# Fitting a minibinder to an Actinomycetes nucleotidyltransferase

How do you grip a surface where greasy side chains sit among charged ones? Covering the grease frees water, but burying a charge without a partner costs energy. That is the problem at our site, a patch of strands and loops on a nucleotidyltransferase from Actinomycetes. All structures and binding outcomes here are computed, and only experiments could confirm them.

Our target: MPQIIDAPVDVELTSDGDPRAFVWNRFEHTVIGQPQAVFKRTRWWENAGSPTRIDTELWRLDASRGGEEQRRYDLRRGADGTWTLALDWG

Our starting binder, with three helices and 69 residues: SSYYEEALDAYAEAAEELIKKDPDDPKVIDFADYVGYVHDILENLTEEERDQVIDLLFDRLNELLEKYQ

This is the structural model for those sequences.
């Protein structure tokens, strides 16, 4: 069963800007395989979406805490650059 | 399926009205951002996946909206 987490997390990025790992509850979760950038966009209620301005990002990925089976997660990056673990898919 | 789209439209209308009244309020901006996030998630799922999360996401939207009342 999917669960809403909505908790702040620290995210490690590759040099290309893709999530590689995130730390939640003091444990590092390592991304497995290729993460998917679901959306990168400007605020939907403002008239001037710049093609080069990205206010939020939504990523879907598999990750595991060492020795445990992988789980599917959504990570969200807000306009202030902070990351949130939004959803645990299981 | 479009059964959730009417509900999302209602939340989007509420977000737009709140933005008109308090465009710089961080709570209003956070609510409007979350409406967009729910829209993005639901558009990128199969119908089966949407059925698993839709109530969770709408309950959360409702919680956020209630913070302003």
């Amino acid at each position: 069963m999917p669960q809403i987490i909505d908790a702040p997390v620290d995210v490690e990025l590759t040099s290309d800007g893709d999530p590689r790992a995130f730390v939640w509850n003091r444990f590092e979760h390592t991304v497995i395989g290729q993460p998917q950038a679901v959306f990168k966009r400007t605020r939907w209620w403002e008239n001037a979406g710049s093609p080069t301005r990205i206010d939020t990002e939504l990523w879907r990925l598999d990750a595991s805490r060492g020795g445990e089976e992988q789980r599917r997660y959504d990570l969200r990056r807000g306009a202030d650059g902070t990351w949130t673990l939004a959803l645990d898919w299981g | 399926s479009s059964y959730y789209e009417e509900a999302l439209d209602a939340y989007a209308e509420a977000a737009e009205e709140l933005i008109k009244k308090d465009p710089d309020d961080p709570k209003v901006i956070d609510f409007a951002d979350y409406v967009g996030y729910v829209h993005d998630i639901l558009e990128n799922l199969t119908e089966e996946e949407r059925d698993q999360v839709i109530d969770l996401l709408f309950d959360r939207l409702n919680e956020l909206l209630e913070k302003y009342q």

We compare each variant with the incumbent, the best design so far.

## The W44–W45 loop and the target's N-terminal stretch

We begin with E16G/Y34Q. Binder E16, in helix 1, rests against target W44, while Y34, in helix 2, grazes target I4, D6 and R76. Here is the call: predicted binding is far down. No reliable binding arrangement emerges. Glycine may loosen the helix, and losing the ring may matter too, but we can't separate the two.

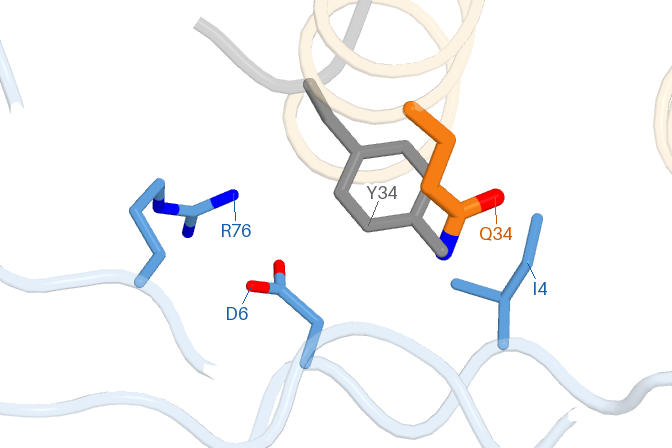
Y34Q near target I4, D6 and R76, with the old side chain gray, the new one orange and target residues blue. In every panel, a dashed line is a polar contact in that particular model; the text goes by what most predictions agree on, which may be fewer bonds.

Now take V38I/V53I. Binder V38 has no stable target contact, and V53, in helix 3, touches target P2 and W89. The predicted consequence: preserved binding, so the incumbent stays. I53 adds target L87 while binder L56 loses target P2, perhaps an even trade.

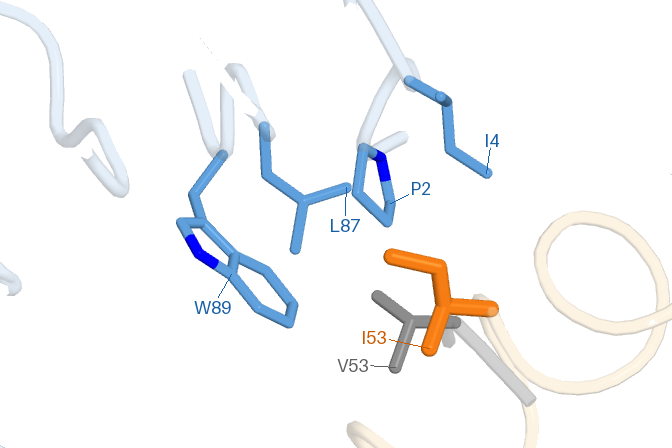
V53I beside target P2, I4, L87 and W89.

In I19A/L56I, binder I19 starts against target W45, and L56 against target P2 and I4. I'd call this neutral for predicted binding, and we don't keep it. I56 holds the same partners. Binder positions 19, 29 and 33 all leave W45, while binder D33 gains a salt bridge to target R43, which may compensate.

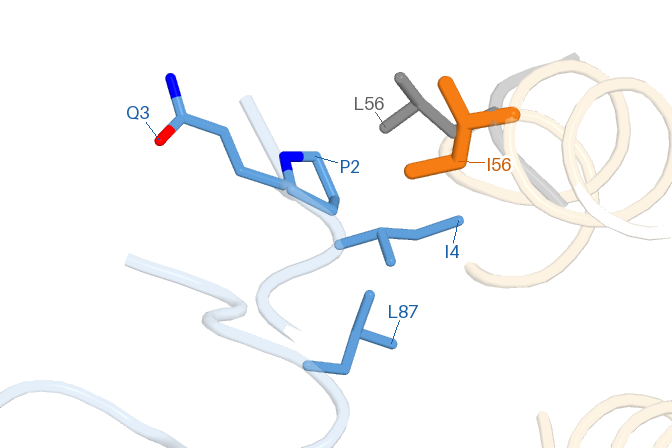
L56I with target P2, Q3, I4 and L87.

Next comes A32R/R50I. Binder A32 touches target W45 and hydrogen-bonds through the backbone to target W44; R50, in a binder loop, has no regular partner. The call: modelled binding is sharply down. The binder finds no convincing position, so contacts can't tell us which mutation is responsible.

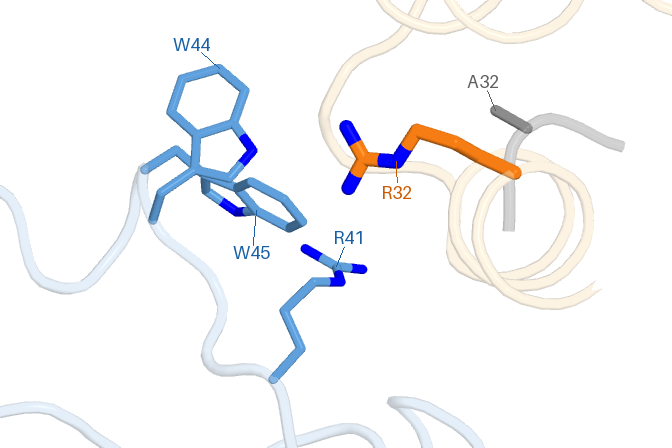
A32R near target R41, W44 and W45.

A12Y/A32K changes that same binder alanine, along with A12, which lies against target W44. The expected consequence: strengthened binding, and both mutations enter the incumbent. Y12 reaches target W44 and W45, while K32 keeps only W45. Binder A15, E16 and I19 lose their tryptophan contacts, but D33 pairs with target R43, H39 meets target W44, and I41 meets target L58. Broader aromatic packing and a better-seated helix 2 may explain the pair's gain.

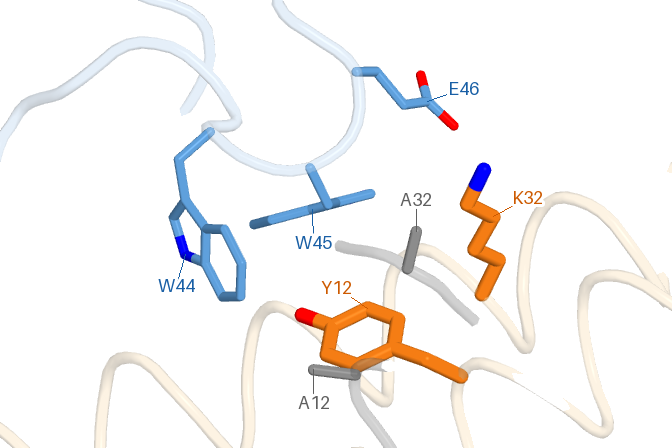
A12Y/A32K with target W44, W45 and E46.

## Helix 2 and its neighbors

Consider D33E/I41K. Binder D33 forms a salt bridge with target R43, touches W45 and sits near the target's like-charged E46; binder I41 leans on target L58. I'd call this a heavy loser for predicted binding. No dependable complex appears. I suspect the lysine, which brings charge to a hydrophobic contact, whereas glutamate only lengthens an acid.

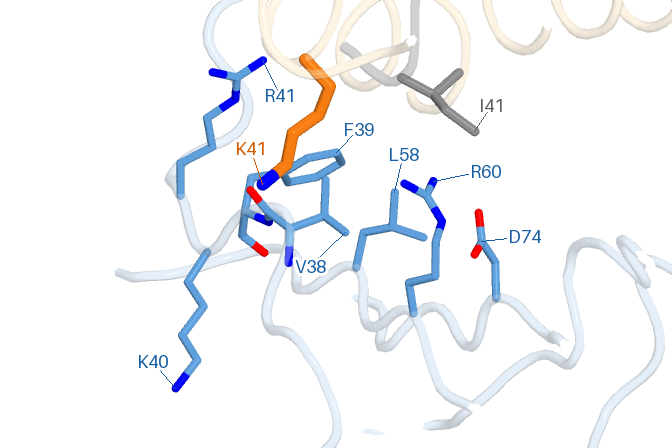
I41K laid onto the incumbent's pose, near target F39, R41, L58 and D74.

A10G/I41K again replaces the isoleucine on target L58, this time alongside binder A10, which has no steady partner. The call: computed binding is far down, again without a trustworthy placement. Two losses sharing I41K strengthen our suspicion, although glycine could also destabilize helix 1.

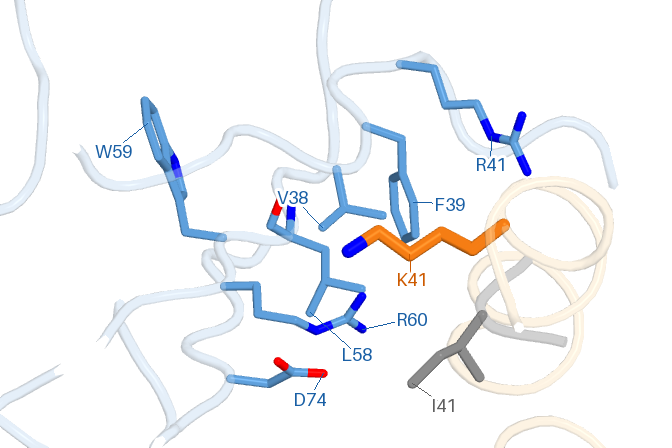
I41K overlaid on the incumbent's pose, among target V38, F39, L58 and R60.

Now Y34K/L56S. Binder Y34 touches and hydrogen-bonds to target D6, and L56 covers target Q3 and I4. The predicted consequence: greatly weakened binding, with no clear docking position. Lysine could in principle pair with D6, but charge apparently can't make up for losing both the tyrosine and the leucine.

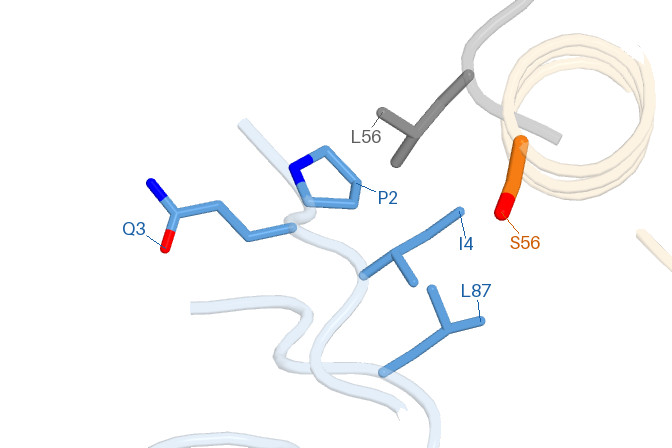
L56S laid onto the incumbent's pose, by target P2, Q3, I4 and L87.

With Y12I/G36I, we change the binder tyrosine on target W44 and W45, and a glycine that just brushes both. I'd call it a loser for modelled binding. I12 retains only W44, while I36 takes W45. Binder K32 gains target E46 and Y37 gains target A86, so new contacts alone guarantee nothing. Perhaps branched isoleucines fit the tryptophans less well than a flat ring and an open space do.

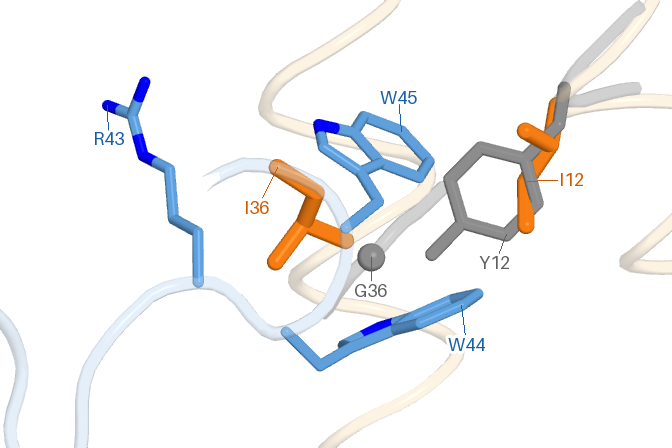
Y12I/G36I beside target R43, W44 and W45.

Y34S/E43M replaces the binder's hydrogen-bond partner for target D6, plus binder E43, which has no consistent contact. The call: expected binding is steeply down, and the binder's placement is uncertain. Glutamine, lysine and serine at position 34 now all accompany large losses. That suggests the tyrosine matters, though it never changes alone.

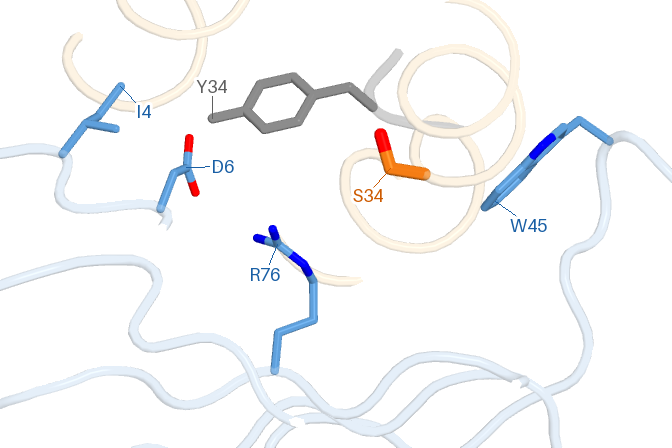
Y34S overlaid on the incumbent's pose, near target I4, D6, W45 and R76.

In K32A/D33N, both binder residues start on target W45, with D33 also bridging to target R43. The computed consequence: weakened binding. N33 keeps W45 but loses the salt bridge. A32 regains its backbone bond to target W44, and the original helix 1 contacts return as binder H39 and I41 disengage. Since Y12 remains, the tyrosine alone seems insufficient to hold the incumbent's arrangement.

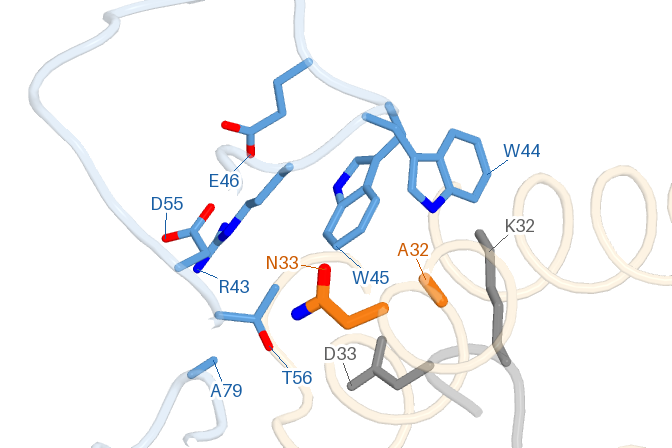
K32A/D33N with nearby target residues including R43, W44, W45 and E46.

What about K32R/D40P? Binder K32 touches target W45, while D40 touches target F39, pairs with R41 and hydrogen-bonds to W44. I'd call this a major loser for predicted binding. No credible pose results. Proline is the likelier cause, since it removes the charge and interrupts the helix's backbone hydrogen bonds, but arginine at 32 also appears in an earlier loss.

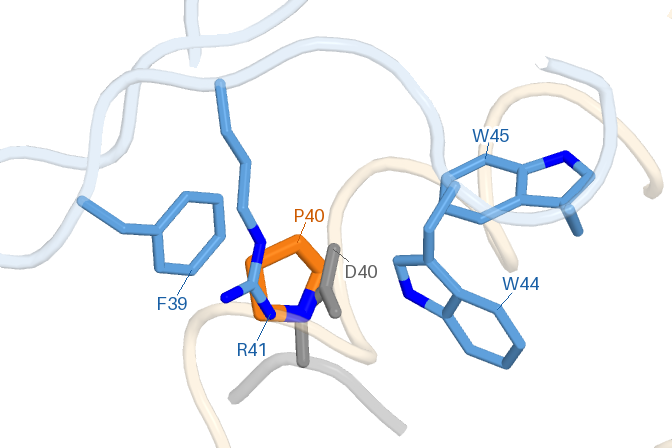
D40P laid onto the incumbent's pose, by target F39, R41, W44 and W45.

Then Y37W/N44F, where binder Y37 lies against target R76, and N44 against target V38. The call: modelled binding is far down. The larger rings may crowd the target's strands, but without a reliable structure that remains a guess.

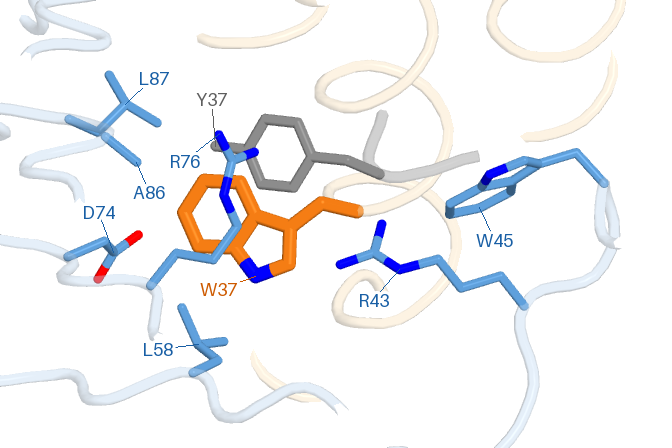
Y37W among target residues including L58, D74, R76 and A86.

## Helix 3, its preceding loop and the W89 patch

D40L/V53W changes the binder acid paired with target R41 and the valine on target P2 and W89. The predicted consequence: weakened binding. The binder docks differently, with L40 on target K40, and W53 on target P2, Q3, I4 and L87. Losing a polar anchor while adding bulk plausibly forces a poorer fit.

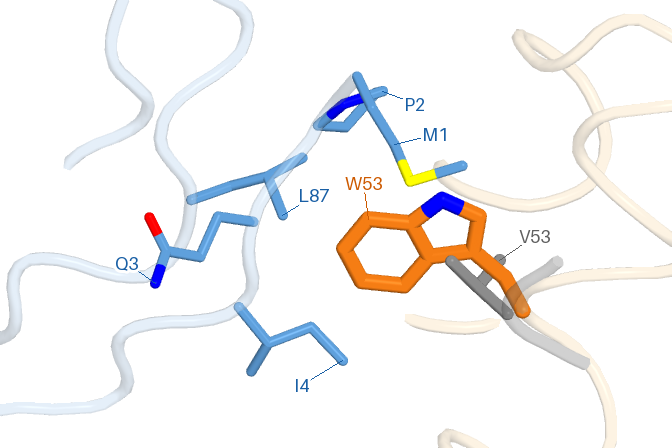
V53W near target M1, P2, Q3, I4 and L87, with the old binder laid onto the new pose.

For E49W/Q52D, binder loop residue E49 starts against target W89, and Q52 against target P2. I'd call this a winner for predicted binding, and it becomes the incumbent. W49 spreads across target L58, R60, L87 and W89, while D52 touches target M1. The pose shifts: binder D40 hydrogen-bonds to target T56, I41 reaches target F39, and E48 pairs with target R60. Binder Y12, K32 and D33 release target W44, W45 and R43, respectively. The broad indole covering the strands probably helps, though D52 may contribute.

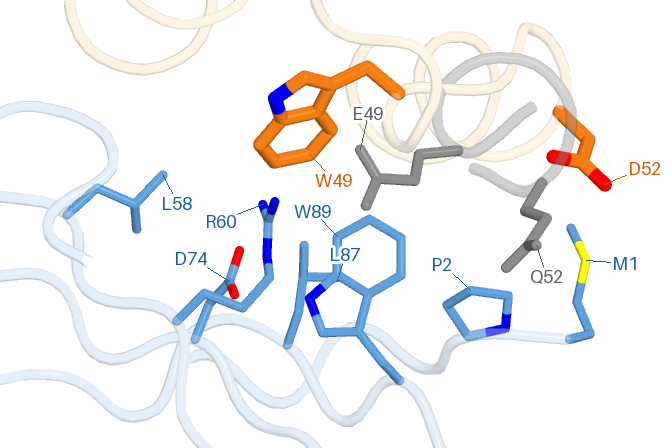
E49W/Q52D with target M1, P2, L58, R60, L87 and W89.

Now D33E/L57Y. Binder D33 currently lacks a stable partner, and L57 only skims target I4. The call: computed binding is up, so we keep both mutations. Y57 settles against I4, while E33 stays unengaged. Binder Y37 gains target F39 and L56 gains target P2, although D40 loses its bond to target T56 and W49 leaves target L87. Fuller packing by the tyrosine seems the likelier explanation, but it isn't tested alone.

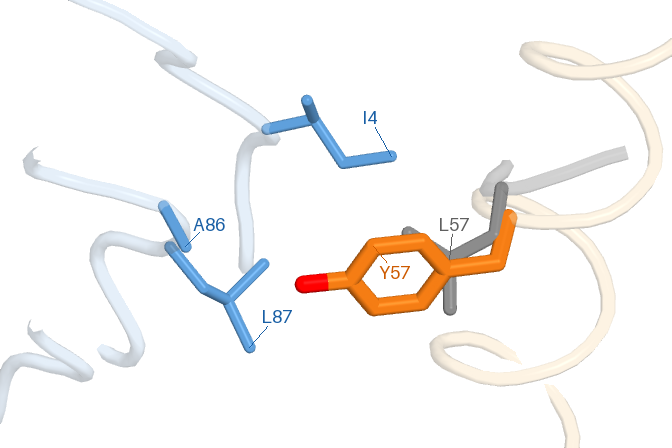
L57Y beside target I4, A86 and L87.

## The whole interface

That variant is our best overall, carrying A12Y/A32K/D33E/E49W/Q52D/L57Y. It is predicted to bind far better than the start, through a confidently modelled interface.

Its sequence: SSYYEEALDAYYEAAEELIKKDPDDPKVIDFKEYVGYVHDILENLTEEWRDDVIDLYFDRLNELLEKYQ

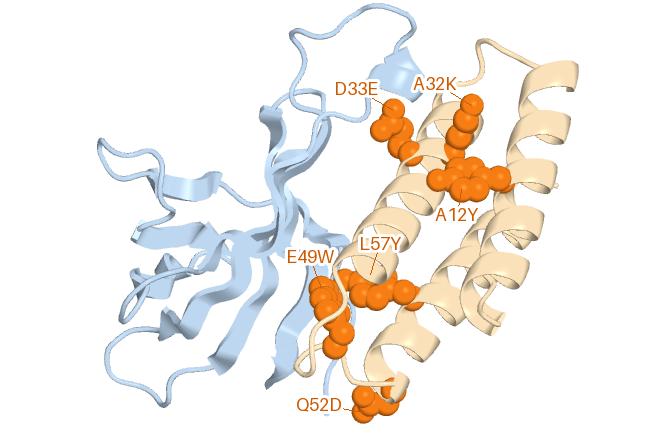
The final complex, with the target pale blue, the binder pale orange and side chains that differ from the start as orange spheres.

So what does this target want? On its strands, the predictions favor aromatic and aliphatic cover: binder W49 over target L58, R60 and W89, Y37 over target F39, L58 and R76, and I41 on target F39, joined there by the polar N44. They also favor hydrophobic packing from binder V53, L56 and Y57 across target P2 and I4, with isoleucine apparently tolerated at 53 and 56.

Around those patches, they favor matched polar partners: binder Y34 and R60 for target D6, and the binder acids D40, E43 and E48 for target R43, R41 and R60, respectively. Contacts with target W44 and W45 seem dispensable once the pose shifts.

Because mutations come in pairs, the cautions are inferences. The predictions argue against lysine at binder position 41, serine at 56, replacing Y34 or D40, putting glycine or proline into the helices, and adding bulky rings at 44 or 53 or a larger one at 37.